Designing a minibinder for an Aha1-like domain

The binder covers a largely hydrophobic stretch of beta strands and neighboring loops on its target, the Activator of Hsp90 ATPase homologue 1/2-like C-terminal domain-containing protein from Conyzicola. All structures here are computed, and every change in binding is a prediction, not a measurement.

Target sequence: MADIEDGAVVDEEHYSVSRTVHVRTPRGRVWDAITTADGIARWFGDTASLDEARVGASGSLGWEDFGDYAFVVTAVVDGFLFEFRWAKDPGVDVREDNATSVRFVLADAVDGTILTVVESGFDLLAGDDAARRELLHGNREGWNLELDELVRTLES

Starting binder: MSRKEEIIRELERQIDIISSAYQPILNDDSGPGEQLTEEEREAVEESYEKEVKELKDEIAEVRKQ

Predicted starting complex, target first:
């Protein structure tokens, strides 16, 4: 049986990282946790801003030691899919060559919600390939930590 | 484009996005679906089919108006 150490999975060929978790919480609660500023701030960074989960909306994720990272919402299917482009440098707007795409997909389960997160597009980042792959692997560790916190927060 | 046509185009776009998001989970042995048990995969498939059906039903309802 896979354990927590087998969490997020890197796809080196396609420059993506993904993780699937089972949250023993109704889908609407999981949806609110990933699409509202107050919900996001409980598990993903120290602070968050987002006026509404609507395509084209701007937001930010803040970490005390690193600053604020902009994101722009690129897709919403209410209750099921939320996607944004997420800047990899603080204090700058999202551009084509400084951001990855993060996609959350929700499904109902017998006793909760299945949440899949995929971050992709590391191959579109400016810089050399070694830097892209280093960030890709670093974000694998980040998704393990952050999604464990999300599960802990929503199941508590 | 009329308001009705705009609503239908948006619903069709949502179906396309949902399909593109769920299919790697359901069908890609080495992707995000790798972590699912068979029971979890069935649940994801049921959610996908339900949401697509709801969107298609909404399109049909909009067309009637």
């Amino acid at each position: 049986m896979a354990d927590i150490e087998d969490g997020a999975v890197v796809d080196e060929e396609h420059y993506s990282v993904s993780r699937t978790v089972h949250v023993r919480t109704p889908r609407g609660r999981v949806w609110d946790a990933i699409t509202t500023a107050d919900g996001i701030a409980r598990w993903f960074g120290d602070t968050a801003s987002l006026d509404e989960a609507r395509v084209g909306a701007s937001g930010s994720l803040g970490w005390e030691d690193f600053g604020d990272y902009a994101f722009v919402v690129t897709a919403v299917v209410d209750g099921f899919l939320f996607e944004f482009r997420w800047a990899k440098d603080p204090g700058v707007d999202v551009r084509e060559d400084n951001a990855t795409s993060v996609r959350f997909v929700l499904a109902d389960a017998v006793d909760g919600t299945i949440l899949t997160v995929v971050e992709s597009g590391f191959d579109l980042l400016a810089g050399d390939d070694a830097a892209r792959r280093e960030l890709l692997h670093g974000n694998r560790e980040g998704w393990n930590l952050e999604l464990d916190e999300l599960v802990r927060t929503l199941e508590s | 484009m009329s308001r009705k046509e705009e609503i239908i185009r948006e619903l069709e776009r949502q179906i396309d996005i949902i399909s593109s998001a769920y299919q790697p989970i359901l069908n890609d042995d080495s992707g995000p679906g790798e972590q699912l048990t068979e029971e979890e995969r069935e649940a994801v498939e049921e959610s996908y089919e339900k949401e697509v059906k709801e969107l298609k039903d909404e399109i049909a309802e909009v067309r009637k108006q």

The 65-residue binder has two helices joined by a loop. Helix 1 lies across the target's A75, V77, L81, R103 and V105, the loop reaches the target's G7, S18, T20 and V118, and helix 2 returns over the target's I114, A107 and F80. Each step makes one or more swaps in the incumbent, the best design so far, and is compared with it.

What does E40->L + E51->T, both in helix 2, do to the starting design? It brings a large predicted loss. The binder's E40 hydrogen bonds to the target's H22 and rests against its I114, while the binder's E51 leans on the target's F80. Leucine cannot make that hydrogen bond, and threonine is short and a poorer helix former. Either could matter, but the variant has no reliable pose to inspect.

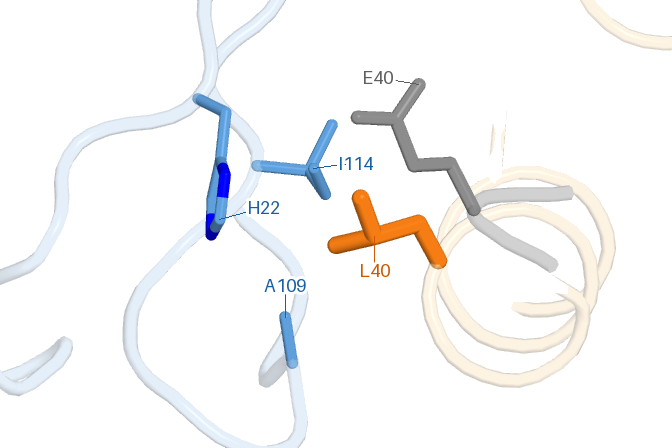
E40->L near the target's H22, A109 and I114, with the old side chain in gray, the new one in orange and target residues in blue. The close-ups each come from a single predicted structure, whose polar contacts are dashed; a bond that most other predictions lack is treated as absent in the text.

How does A21->M + Q35->K fare? The variant is expected to be a much weaker binder. In helix 1, the small A21 sits against the target's R103, and in the loop, Q35 hydrogen bonds to the backbone of the target's G7. Methionine may crowd the first site, or lysine may serve the second poorly. With no dependable model of the complex, both remain guesses.

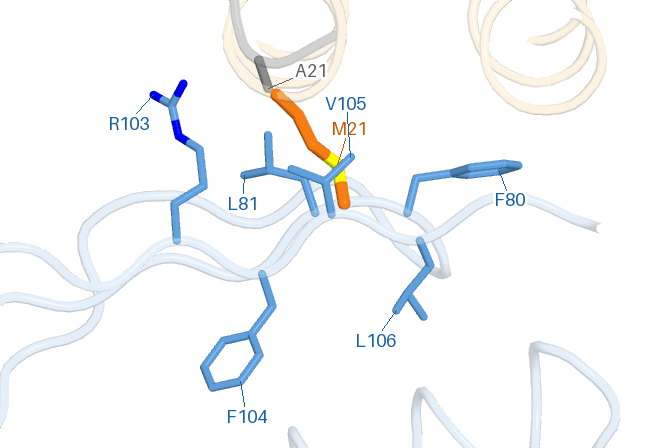
A21->M, laid onto the earlier design's pose, near the target's F80, L81, R103 and V105.

What comes of P32->W + E51->Y? The pair is computed to be strongly unfavorable. Tryptophan keeps the loop's contact with the target's S18 and V118, but the backbone hydrogen bond to the target's T20 goes. Tyrosine in helix 2 adds the target's V77 to the existing F80 contact. Elsewhere, the binder's S20 and Q35 lose their bonds to the target's R103 and G7. The bulky rings may shift the binder enough to break these polar links.

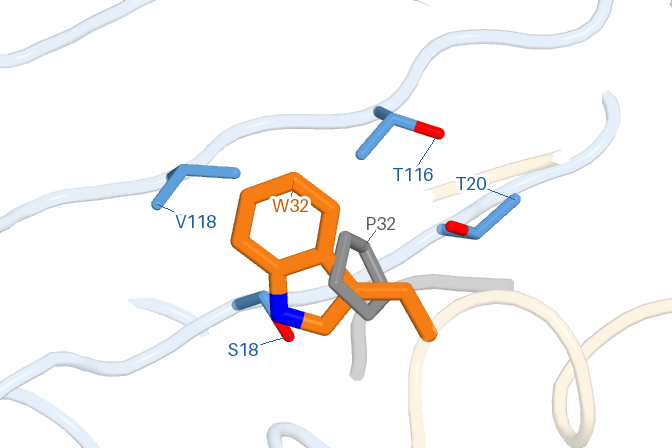
P32->W beside the target's S18, T20, T116 and V118.

And Y22->M + E34->L? This combination is predicted to be tolerated, with no real gain. In helix 1, Y22 lies on the target's V105 and hydrogen bonds to the backbone of its L106. Methionine turns to the target's F80 instead, as does the binder's I18, while the binder's S20 loses its bond to the target's R103. The loop's E34 only grazes the target's V9, and leucine finds no lasting partner. The gains and losses may cancel, and the incumbent stays.

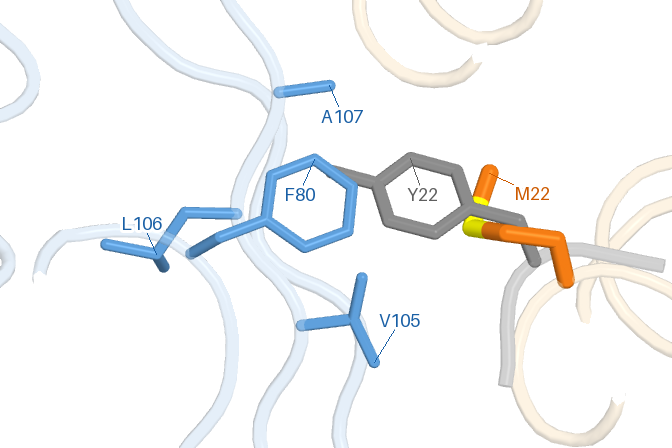
Y22->M among the target's F80, V105, L106 and A107.

Where does I25->L + E51->W lead? It is predicted to diminish binding sharply. Leucine in helix 1 still meets the target's V105 and T116, and tryptophan in helix 2 still meets the target's F80. The losses lie elsewhere, in the hydrogen bonds from the binder's P32 backbone to the target's T20 and from the binder's E40 to the target's H22. Altered side-chain shapes may reseat the binder, though neither swap can be singled out.

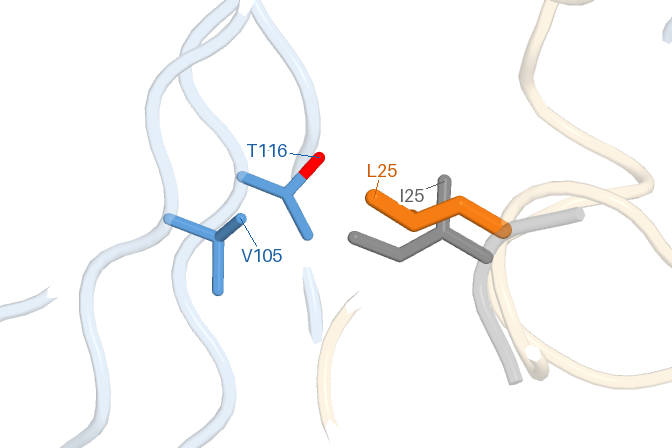
I25->L against the target's V105 and T116.

What is the effect of T37->S, in the loop? Predicted binding is essentially unchanged. Neither residue keeps in contact with the target, and serine retains the hydroxyl while shedding only a methyl group. The starting design remains the incumbent.

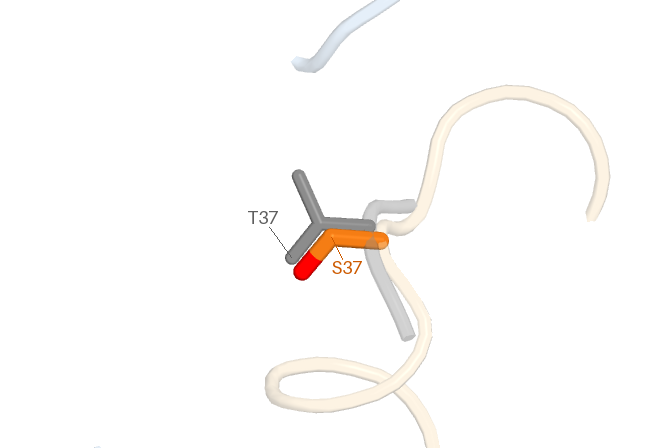
T37->S, with no target residue close enough to be drawn.

What about S20->E + T37->S? The pair is computed to be favorable. In helix 1, the hydrogen bond from S20 to the target's R103 becomes a salt bridge, pairing a negative carboxylate with the positive arginine. The binder's S37 stays clear of the target, and its Q35 loses the bond to the target's G7. Since T37->S alone makes no difference, the glutamate probably supplies the gain. Both swaps enter the incumbent.

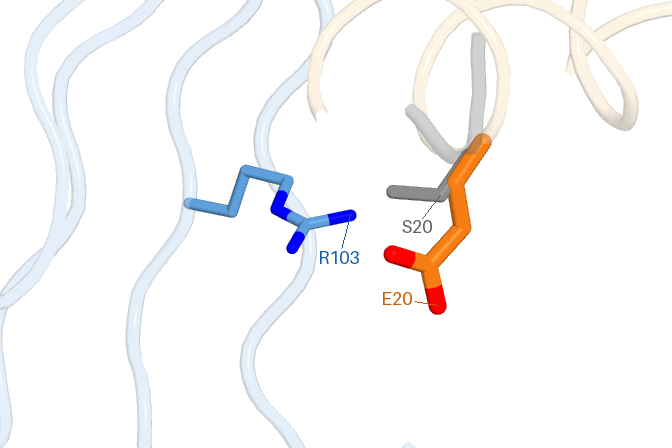
S20->E facing the target's R103.

How does Y22->I work out in helix 1? It is predicted to boost binding, and it is carried forward. Isoleucine gives up the tyrosine's hydrogen bond to the target's L106 and only brushes the target's F80 and V105. However, the binder's I18 now packs against the target's F80, and its Q35 regains the bond to the target's G7. Removing the ring may let the rest of the binder settle. The methionine variant also brings I18 to F80 without a net gain, so that contact is unlikely to be the whole explanation.

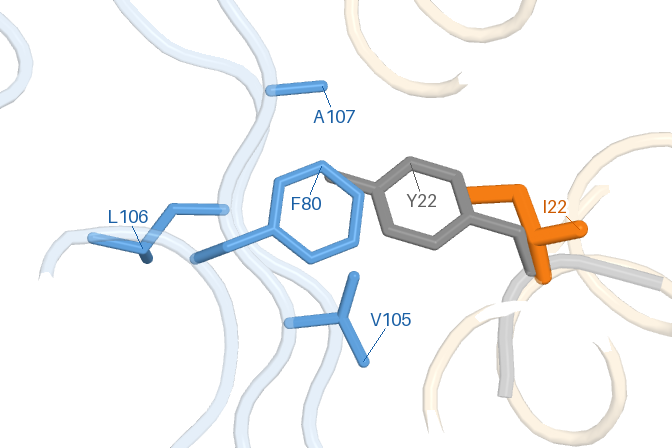
Y22->I near the target's F80, V105, L106 and A107.

What follows from I18->L + E51->N? The result is a large predicted loss. In the incumbent, I18 of helix 1 nestles among the target's V77, F80 and L81, and E51 of helix 2 touches the target's V77 and F80. Leucine loses F80, and the shorter asparagine loses V77. Leucine has the same atoms as isoleucine but branches farther from the backbone, so it may fit this hydrophobic cluster less well.

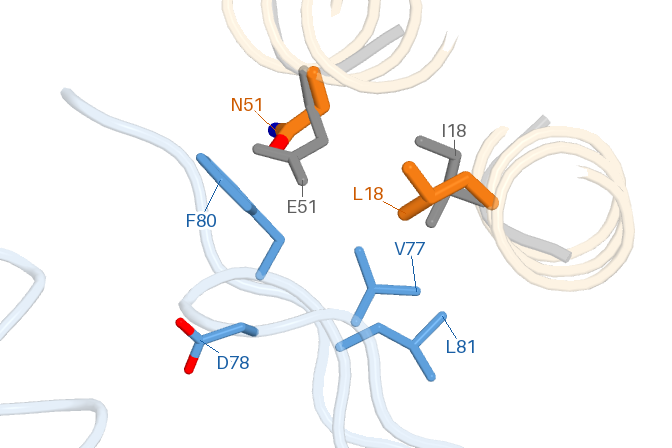
I18->L + E51->N around the target's V77, D78, F80 and L81.

How does the design respond to K53->Q in helix 2? The swap is computed to be neutral and is not kept. Neither side chain engages the target steadily, which may be why removing the positive charge matters so little.

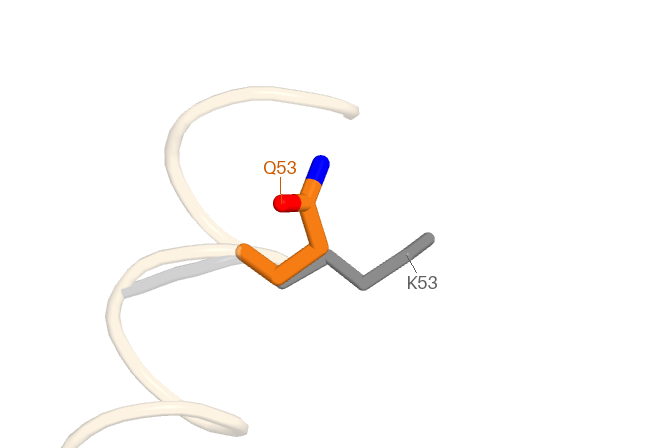
K53->Q, with no target residue within drawing distance.

What does I17->L do in helix 1? It is predicted to be tolerated, and the incumbent stands. Leucine takes over the contact with the target's L81, although the binder's neighboring I18 slips off that residue. Position 17 seems to accept either hydrophobic shape.

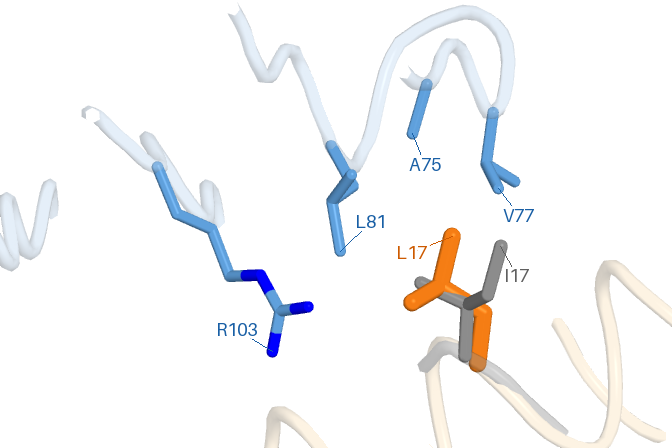
I17->L near the target's A75, V77, L81 and R103.

What happens with G31->P + E51->N? The variant is expected to be a stronger binder and becomes the incumbent. The loop's G31 merely skims the target's S18, whereas proline rests on the target's V9. The binder's P32 gains packing against the target's V118 but loses its backbone bond to the target's T20. As before, N51 keeps the target's F80 and lets go of V77.

Proline restricts the backbone far more than glycine and may hold the loop in a useful shape, though it is never tried alone. Because N51 appears here in a predicted gain, suspicion for the earlier loss falls mainly on I18->L.

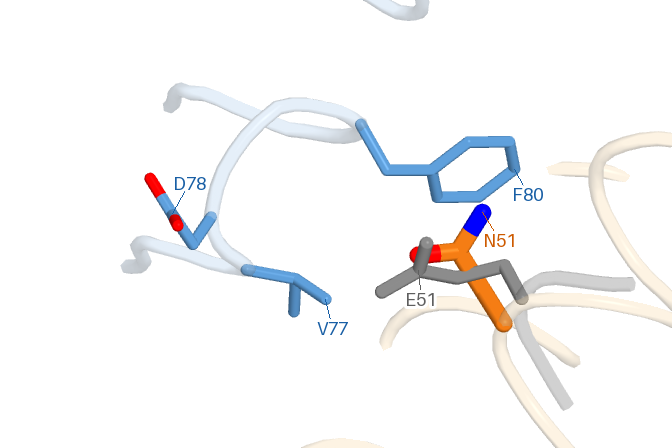
E51->N beside the target's V77, D78 and F80.

How does P31->T + V44->M turn out? It is predicted to be severely damaging, and no trustworthy pose emerges. The incumbent has P31 on the target's V9 and, in helix 2, V44 against the target's A107 and I114. Threonine may loosen the loop, while the longer methionine may not fit where valine does.

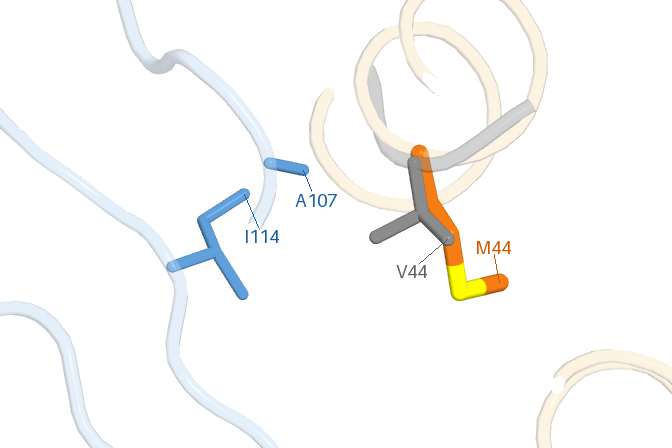
V44->M, laid onto the earlier design's pose, by the target's A107 and I114.

And P31->K + E40->R? These swaps are computed to be highly unfavorable. Arginine keeps helix 2 in touch with the target's I114, but lysine makes no lasting contact, and the binder's E34 moves onto the target's V9 instead. The binder's P32 comes off the target's S18 and T116, and its I17 off the target's A75. This fits a loop that rearranges without its proline, although the charge reversal at position 40 could also contribute.

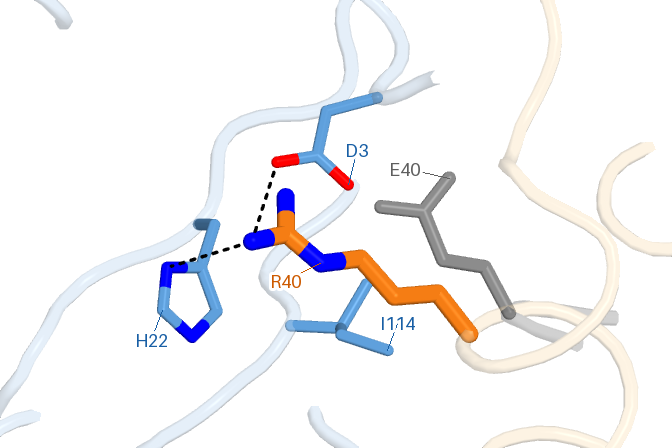
E40->R near the target's D3, H22 and I114.

What is the outcome of A43->G in helix 2? This swap is predicted to diminish binding greatly, and the variant has no convincing pose. The alanine only lightly touches the target's A107, D108 and I114, so its contacts hardly explain the drop. Alanine favors helices and glycine tends to destabilize them, which suggests that helix 2 itself may suffer.

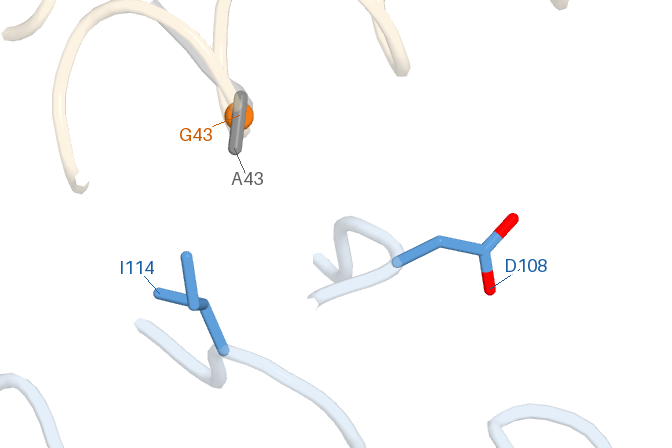
A43->G, laid onto the earlier design's pose, near the target's D108 and I114.

What does I22->L + Q35->Y bring? The variant is expected to be a far weaker binder. Leucine presses more fully on the target's F80, while the binder's I18 loses the target's L81. In the loop, tyrosine keeps the target's V9 and reaches its E5, but gives up the hydrogen bond to the target's G7. That bond is also missing after the favorable S20->E step, so its loss alone is a doubtful explanation. Disturbed packing around I18 may play a part.

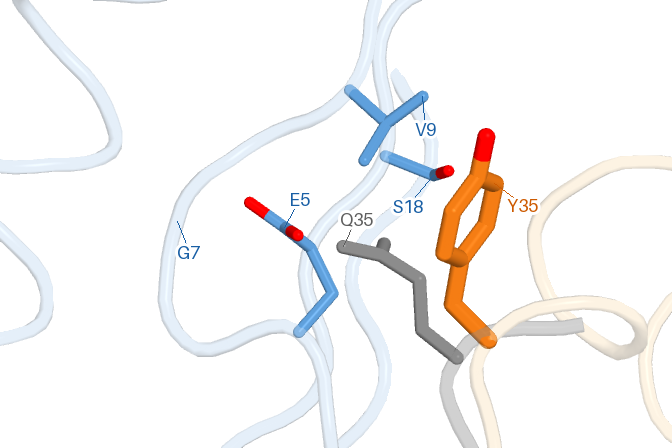
Q35->Y among the target's E5, G7, V9 and S18.

Where does A43->S + N51->L, both in helix 2, leave the design? It gives a large predicted loss. Serine grazes the target's D108, A109 and V110, drifting from A107 and I114, and leucine adds the target's V77 to F80. Meanwhile the binder's I17 loses the target's A75, and its I18 loses the target's F80. Leucine may displace helix 1, or serine may weaken helix 2, as suspected for glycine.

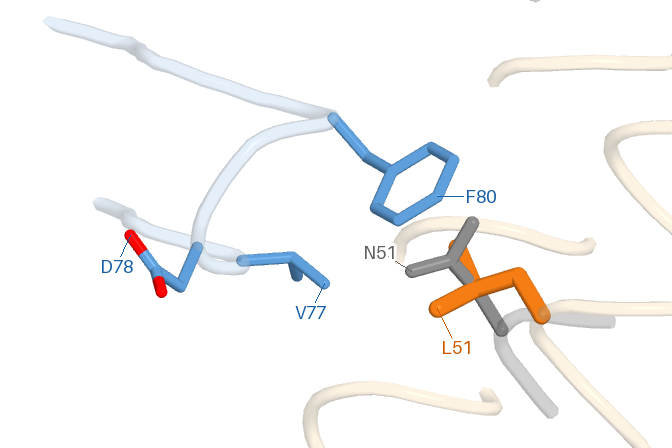
N51->L against the target's V77, D78 and F80.

The best design overall carries S20->E + Y22->I + G31->P + T37->S + E51->N. It is expected to be a much stronger binder than the start, and its interface is modelled with confidence.

Final binder: MSRKEEIIRELERQIDIISEAIQPILNDDSPPGEQLSEEEREAVEESYEKNVKELKDEIAEVRKQ

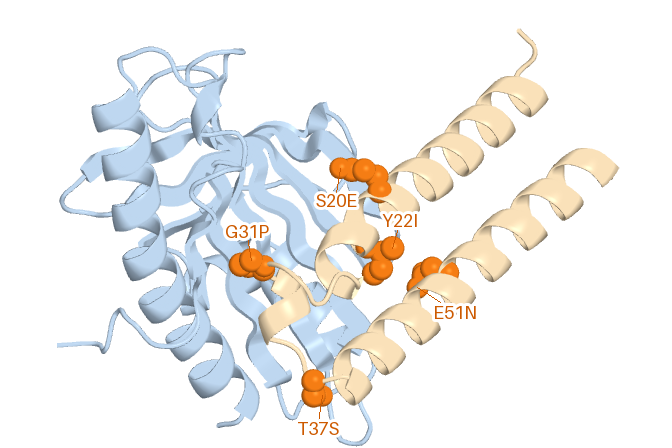
The whole final complex, with the target in pale blue, the binder in pale orange and side chains that differ from the start as orange spheres.

What does this target want from a binder? Along helix 1, the predictions favor hydrophobic packing, with isoleucine at 18 among the target's V77, F80 and L81, isoleucine or leucine at 17 on its L81, and I25 on its V105 and T116. The binder's Q14 covers the target's V77. The best-supported gains come from glutamate at 20, opposite the target's R103, and isoleucine in place of tyrosine at 22.

In the loop, the predictions favor prolines at 31 and 32, over the target's V9, S18, T116 and V118, with Q35 bonded to the target's G7 backbone and L36 on its T20. In helix 2, they favor E40 and V44 on the target's I114, alanine at 43, S47 bonded to the target's D108 backbone, and a modest polar residue such as asparagine at 51 beside the target's F80. Binder positions 37 and 53 tolerate the mild swaps tried.

The clearest thing to avoid is glycine at 43. The predictions also disfavor replacing P31, larger residues at 21, 32, 35 and 44, leucine at 18 or 25, leucine or arginine at 40, and bulky hydrophobic residues at 51, though that evidence comes entirely from paired swaps. On this surface, extra contact at one position often comes with lost contacts elsewhere, and the predictions favor side chains that leave their neighbors well seated.